# Side-chain swaps in a minibinder for a DUF4440 protein

The target is a DUF4440 domain-containing protein from Micrococcales.

Target sequence: MVGRMDDLTELAWRGEEALLSPGVRGSETRLRELLAPDFSEIGQSGRRWDRAEVVAALVDDIEADAEVRISERGARVISLDTVLLTYRLQFGGRTSLRSSLWRRTGESVQCFFHQGTPAARDTSSSDRISGNTLEP

Starting binder sequence: QEHRYTAAELEAEIARLRREARALRARMRQLERESGGRVSLETQVRYYESLYEVQVKIVALKRELERVRAQ

Here is the predicted structure of the unmutated complex.
Amino acid sequence: MVGRMDDLTELAWRGEEALLSPGVRGSETRLRELLAPDFSEIGQSGRRWDRAEVVAALVDDIEADAEVRISERGARVISLDTVLLTYRLQFGGRTSLRSSLWRRTGESVQCFFHQGTPAARDTSSSDRISGNTLEP
Amino acid sequence: QEHRYTAAELEAEIARLRREARALRARMRQLERESGGRVSLETQVRYYESLYEVQVKIVALKRELERVRAQ
Repeated sequence: MVGRMDDLTELAWRGEEALLSPGVRGSETRLRELLAPDFSEIGQSGRRWDRAEVVAALVDDIEADAEVRISERGARVISLDTVLLTYRLQFGGRTSLRSSLWRRTGESVQCFFHQGTPAARDTSSSDRISGNTLEP
Repeated sequence: QEHRYTAAELEAEIARLRREARALRARMRQLERESGGRVSLETQVRYYESLYEVQVKIVALKRELERVRAQ
């Protein structure tokens, strides 16, 4: 039997991935199941959103052709009921670094904080090798 | 005289703003293709700032539309 803390991290990753899926992002009901009533976000514009605002914005605007890839996954259990997730997100042709806080709610979890920071898209590894090797 | 917008007027403005948001996204996708995915951080931030301004207006109008329809 996997321990309660192991379950928390797994539930949080499933929740994060669901929030990135087109089906969930287009459904107010599904979004409210995954976002805590006290949810807040600092968006890539640097502006803050609450749950109602994020739900309204997400269901209004779905990028149907966006490719979604998660890499550089990190998880840190910070209490009995809370885990911090960090990851790199490629969403279409855009890259960002993400952090989120998930809190256990009964048998499931809800996200209560998310922040995304725009980042330059990684070039191929050959570009890094063939690029400037002189560091300042 | 204070004039309140009708539901139809609110719906029309929301539709216009949705078209504006789609145009911003289409332009960003074009820049991504032209650059092979190497759009500068400054350009990305400017895009998100512009998109935010449109999205916040849509959210506010949707809230007003809900209020008008509840009357």

Nothing here was measured: all structures and all effects on binding are computed predictions.

## Along the binder's second helix

With p.Arg63Glu in place, predicted binding falls. Binder Arg63 only grazes target Glu53, and the glutamate that replaces it finds no lasting partner. Farther away, binder Arg22 gains contact with target Ile62, while binder Tyr48 leaves target Pro118. An added negative charge probably suits this acidic surface poorly. The starting design remains the incumbent, the best so far and the basis for the next step.

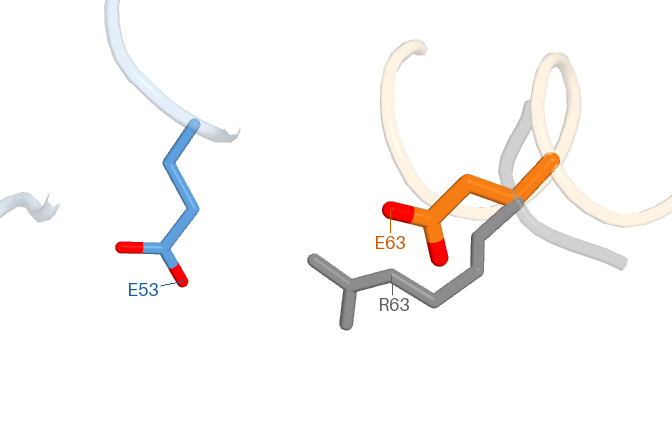
The p.Arg63Glu swap near target Glu53, with the old side chain in gray, the new one in orange and target residues in blue. These views use one predicted model apiece and draw its polar contacts as dashes; only those that persist from model to model count as bonds in the text.

The p.Ile58Arg change is about neutral for predicted binding. The isoleucine hardly reaches target Asp60, whereas arginine forms a salt bridge with it. However, the pose shifts: binder Gln44 loses its hydrogen bond to the backbone of target Ala119, and binder Arg38 comes close to the like-charged target Arg121. Gains and costs may cancel, and the incumbent stays.

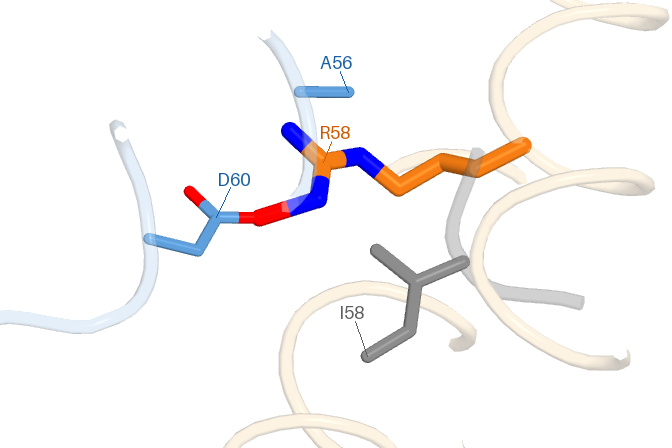
The p.Ile58Arg swap beside target Ala56 and Asp60.

Following p.Arg29Lys/p.Tyr52Phe, the binder is predicted to hold the target more weakly. Lys29 preserves the salt bridge to target Asp65. Tyr52 rests against target Ser45, Arg47 and Trp49, but phenylalanine, lacking the hydroxyl, keeps only Trp49. Binder Tyr48 also loses some packing. The contacts point toward position 52, although this step cannot separate the swaps. Neither is kept.

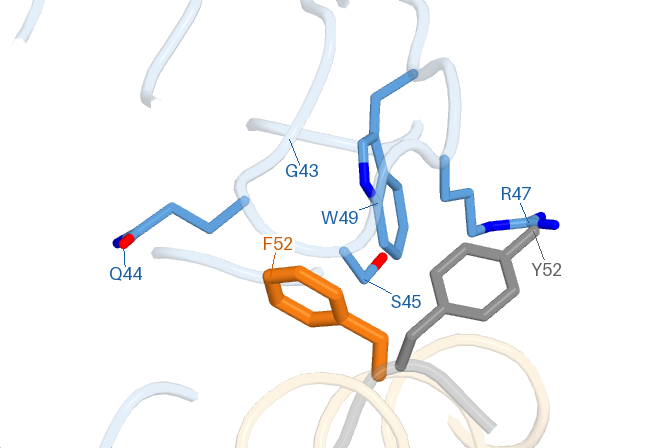
The p.Tyr52Phe swap among target residues including Ser45, Arg47 and Trp49.

The p.Tyr52Phe/p.Lys62Phe variant shows greatly reduced predicted binding. In the incumbent, Lys62 donates a hydrogen bond to the backbone of target Ala56, which a phenylalanine side chain cannot do. The variant cannot be placed reliably on the target, so there are no new contacts to interpret, and the pair is dropped.

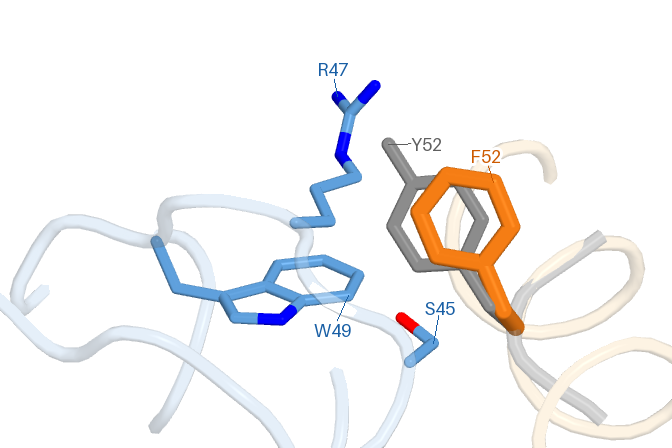
The p.Tyr52Phe swap with target Ser45, Arg47 and Trp49.

Within the binding region, p.Tyr52Glu favors predicted binding. Glutamate still lies against target Ser45 and Trp49, and adds hydrogen bonds to Ser45 and the backbone of target Gln44. This loop seems to prefer a good hydrogen-bond acceptor to an aromatic ring. Binder Val45, Gln55 and Val56 also pick up contacts with target Pro118, Asp61 and Arg47, respectively. This variant becomes the incumbent.

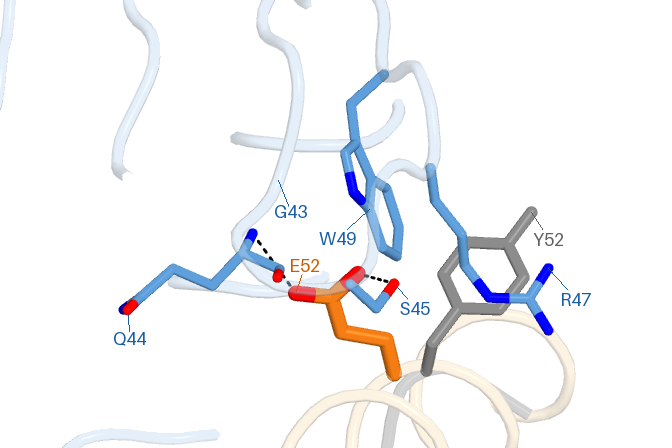
The p.Tyr52Glu swap among target residues including Gln44, Ser45 and Trp49.

Introduced into this binder, p.Glu53Leu is a neutral change for predicted binding. Both side chains merely brush target Arg47, which may be why exchanging a charge for a hydrophobic group matters so little. The swap is not carried forward.

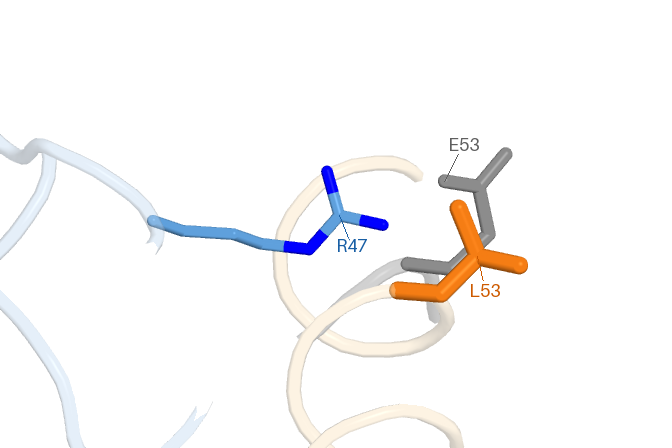
The binder's p.Glu53Leu swap near target Arg47.

## The connecting loop and the target's aspartate pair

With p.Arg38Glu/p.Ile58Arg in place, predicted binding rises. In the binder's loop, Arg38 pairs with target Asp127, whereas Glu38 lies against target Arg121 and hydrogen-bonds to its backbone. Arg58 replaces a marginal contact with salt bridges to target Asp60 and Asp61 and a hydrogen bond to the backbone of target Ala57.

Arg58 alone was neutral earlier, when binder Arg38 came near target Arg121, so reversing the loop's charge may let it pay off. Glu38 is not tested alone, however, and the credit belongs to the pair. Both swaps enter the incumbent.

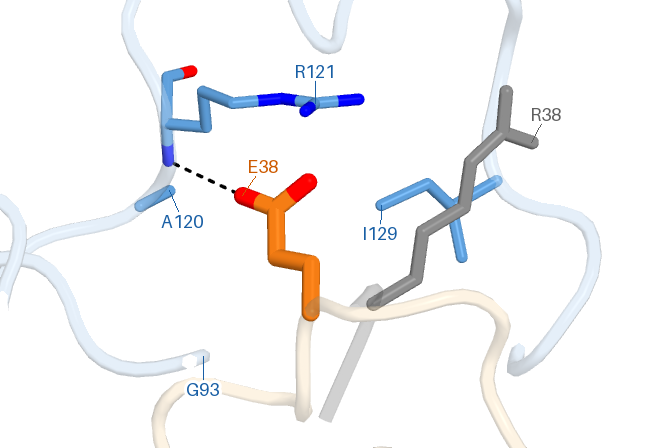
The p.Arg38Glu swap near target Gly93, Ala120, Arg121 and Ile129, with the old binder laid onto the new pose.

The p.Arg22Met change is predicted to be neutral for binding. Arg22, on the binder's first helix, only skims target Asp61, and methionine makes no persistent contact. There seems to be little to lose here, and the incumbent stands.

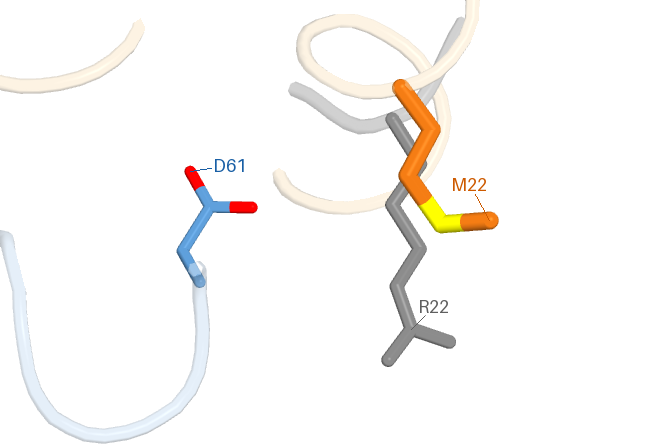
The p.Arg22Met swap near target Asp61.

Following p.Arg22Asn, the binder is expected to bind about as strongly as before. Asparagine, like arginine, sits at the fringe of target Asp61. Binder Arg58 gains packing against that aspartate, while binder Arg25 loses a hydrogen bond to its backbone. Position 22 appears tolerant, and arginine stays.

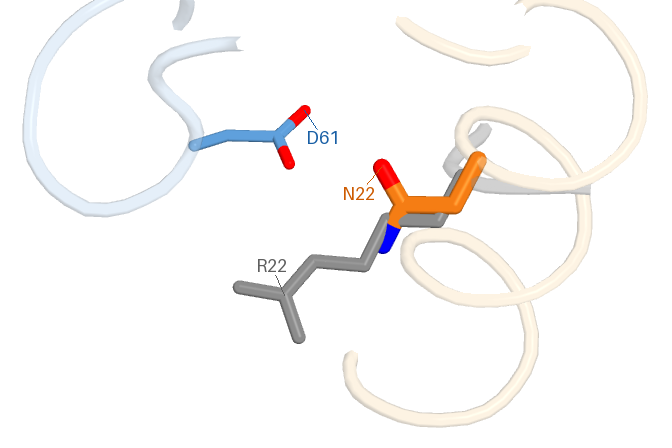
The p.Arg22Asn swap near target Asp61.

## Across the two-helix face

The p.Glu52Leu variant shows sharply reduced binding in the prediction. Leucine cannot make the hydrogen bonds that glutamate forms with target Ser45 and the backbone of target Gln44, and no dependable pose emerges. This supports the inference that the site needs a polar group as well as packing. Glu52 is retained.

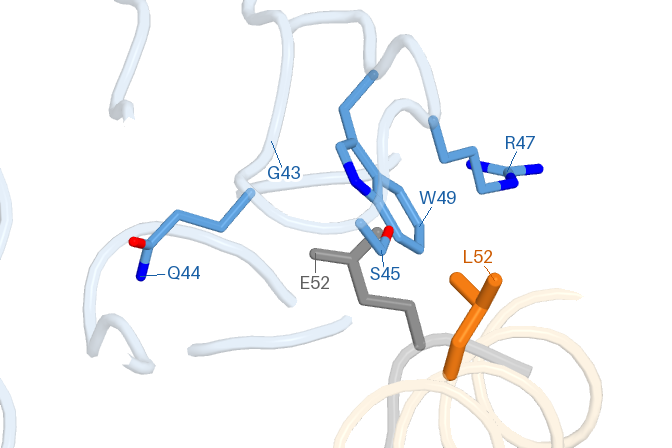
The p.Glu52Leu swap with target residues including Gln44, Ser45 and Trp49.

On the binder's first helix, p.Ala21Leu favors modelled binding. Alanine and leucine both make only glancing contact with target Asp61. Elsewhere, binder Gln55 settles against target Ala57, while binder Arg25 loses its hydrogen bond to the backbone of target Asp61 and binder Arg58 loses its salt bridge to the same residue. These contacts do not readily explain the gain. Leu21 joins the incumbent.

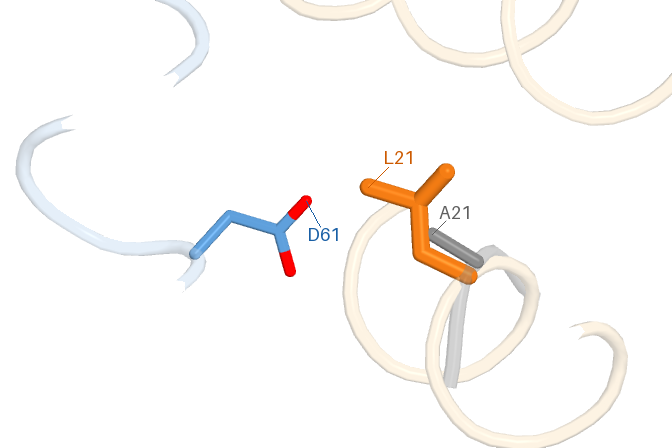
The p.Ala21Leu swap near target Asp61.

Introduced into this binder, p.Glu32Ser is a setback for predicted binding. Glu32 forms a salt bridge with target Arg94, rests on target Gly93 and hydrogen-bonds to its backbone. Serine, short and uncharged, scarcely reaches the glycine. The main-chain hydrogen bond between binder Val39 and target Gly93 also disappears, suggesting that Glu32 helps seat the neighboring binder loop. The swap is discarded.

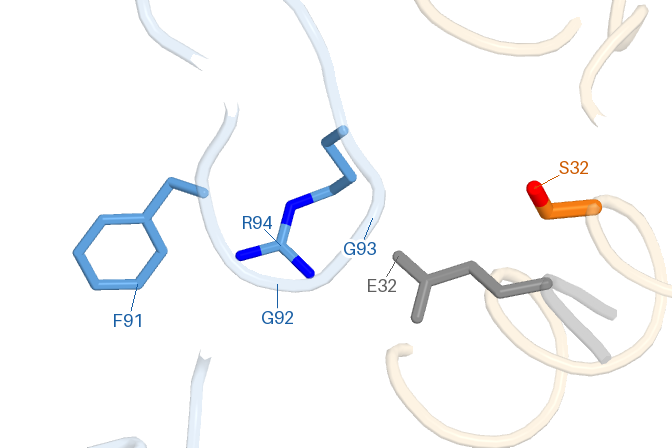
The p.Glu32Ser swap beside target Phe91, Gly92, Gly93 and Arg94.

With p.Val59Ile in place, computed binding falls. Valine nestles against Glu53, Ala56 and Ala57 on a target helix, while isoleucine keeps only the alanines. The backbone of target Ala56 also changes its hydrogen-bond partner from binder Lys62 to binder Arg58. Even one extra carbon may be too much for this close fit, so Val59 stays.

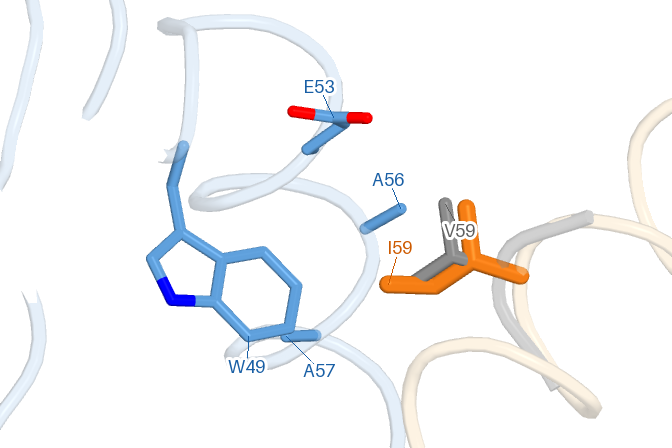
The p.Val59Ile swap against target Trp49, Glu53, Ala56 and Ala57.

The p.Glu52Asp change is roughly neutral for predicted binding. The shorter aspartate keeps the hydrogen bond to target Ser45 and the contact with target Trp49, but gives up the bond to the backbone of target Gln44. Set beside tyrosine, phenylalanine and leucine, it suggests that a carboxylate reaching Ser45 matters more than exact length. The incumbent keeps glutamate.

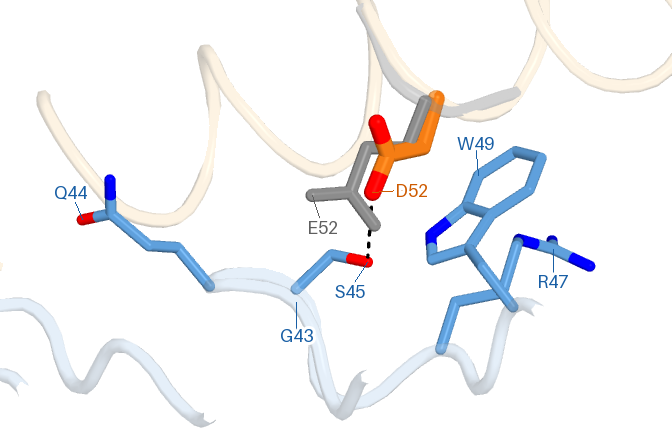
The p.Glu52Asp swap among target residues including Gln44, Ser45 and Trp49.

## Around target Pro118 and Arg94

Following p.Val45Glu, the binder is predicted to bind far more weakly. Either side chain lies against target Pro118, but the proline ring offers a carboxylate nothing to compensate for lost water. The disturbance seems to spread: binder Glu32 loses its hydrogen bond to target Gly93 and its salt bridge to target Arg94, and binder Glu38 no longer rests on target Arg121. Valine is retained.

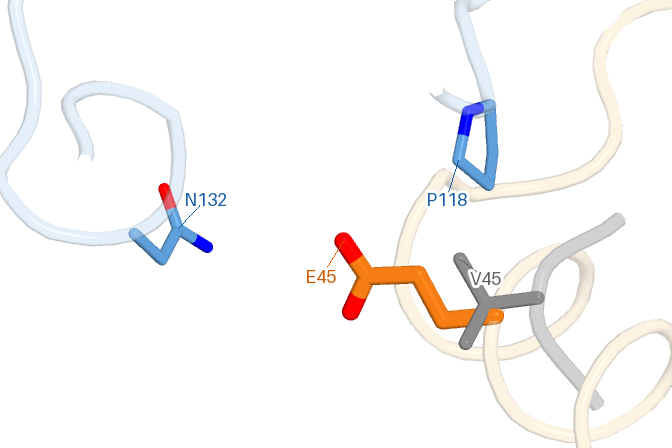
The p.Val45Glu swap near target Pro118 and Asn132.

The p.Arg18Lys/p.Glu32Asn variant shows reduced predicted binding. Lys18 keeps the hydrogen bond to the backbone of target Asp60 but loses the salt bridge. Asn32 still touches target Gly93, without bonding to it or pairing with target Arg94. Binder Val39 and Gln44 lose their bonds to the backbones of target Gly93 and Thr95, respectively. The pattern resembles that of Ser32, though either swap could contribute, and neither is kept.

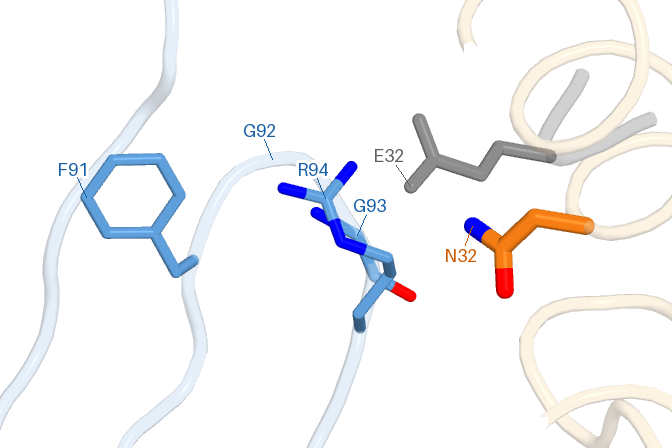
The p.Glu32Asn swap beside target Phe91, Gly92, Gly93 and Arg94.

## The target's helix end and acidic loop

Within the binder's second helix, p.Arg58Asn/p.Lys62Glu disfavors predicted binding. Arg58 hydrogen-bonds to the backbone of target Ala57, whereas Asn58 bonds to target Asp60. Lys62 engages both that aspartate and the backbone of target Ala56, but Glu62 loses these links and places a negative charge beside Asp60. Repulsion is a plausible cause, although the swaps are not separated. The incumbent is unchanged.

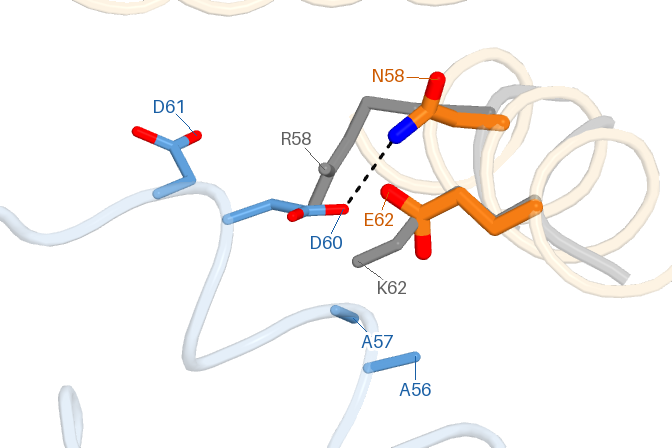
The p.Arg58Asn/p.Lys62Glu swaps near target Ala56, Ala57, Asp60 and Asp61.

Introduced alone, p.Arg29Lys is a neutral change for modelled binding. In the incumbent, Arg29 has only slight contact with target Asp65. Lysine forms a salt bridge there, perhaps too exposed to water to add much, and is not adopted. This hints that Phe52 caused the loss in the earlier p.Arg29Lys/p.Tyr52Phe step, although the surrounding design has since changed.

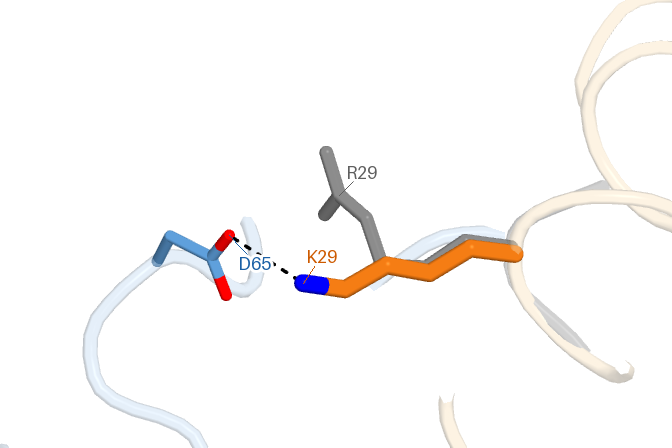
The p.Arg29Lys swap near target Asp65.

With p.Gln55Leu in place, predicted binding falls. Gln55 lies against target Ala57 and hydrogen-bonds to its backbone and to target Asp61. Leucine makes only faint contact with these residues and target Trp49. Binder Arg18 and Arg58 also lose their bonds to the target backbone, so the amide probably supports a wider polar network. Gln55 stays.

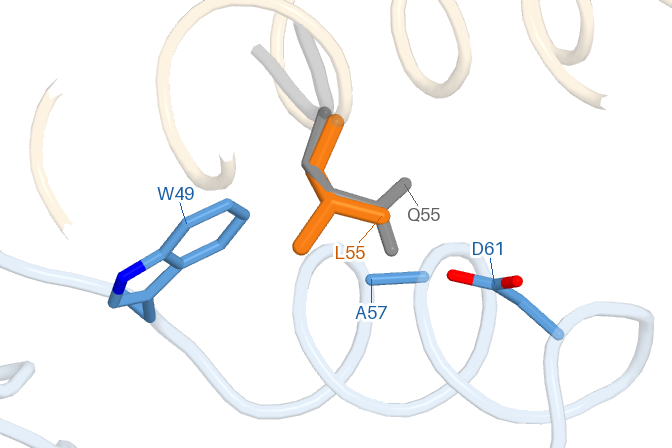
The p.Gln55Leu swap near target Trp49, Ala57 and Asp61.

## The whole interface

The best design of the series carries p.Ala21Leu/p.Arg38Glu/p.Tyr52Glu/p.Ile58Arg. Its predicted binding is far better than that of the starting design, and its interface is modelled with confidence.

Final binder sequence: QEHRYTAAELEAEIARLRRELRALRARMRQLERESGGEVSLETQVRYYESLEEVQVKRVALKRELERVRAQ

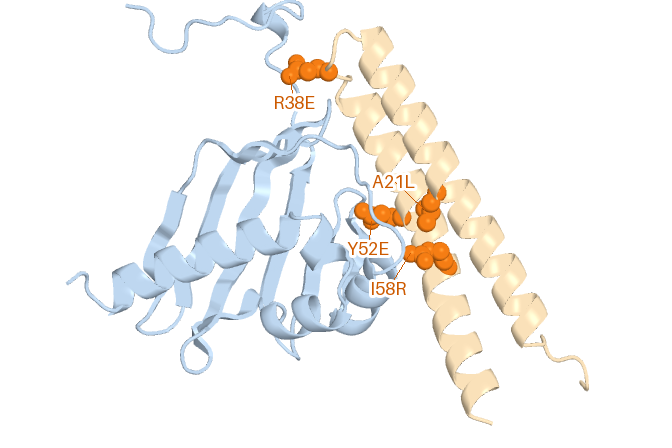
The final complex, with the target in pale blue, the binder in pale orange and the side chains that differ from the start as orange spheres.

The predictions favor a binder whose charges match the target patch by patch. At binder position 52 they favor glutamate or aspartate, able to bond to target Ser45 while lying against Trp49. They also favor Glu32, which reaches target Gly93 and Arg94, and Glu38 near target Arg121, the latter tested only alongside Arg58. Opposite the target's helix end and acidic loop, the preferred design presents hydrogen-bond donors and positive charges: Gln55, supported by Arg18, Arg25, Arg58 and Lys62.

For packing, the predictions favor compact valines at binder positions 45 and 59, against target Pro118 and the target helix. Binder Leu21 helps for reasons the contacts leave unclear. Binder Met28, Leu41, Gln44, Tyr47, Tyr48 and Val56 also line the modelled interface, but are never varied. Binder positions 22, 29 and 53 tolerate the single swaps tried without gaining from them.

In the binder, the predictions argue against purely hydrophobic side chains at 52 or 55, short neutral ones at 32, extra bulk at 59, and negative charge at 45, at 63 and probably at 62.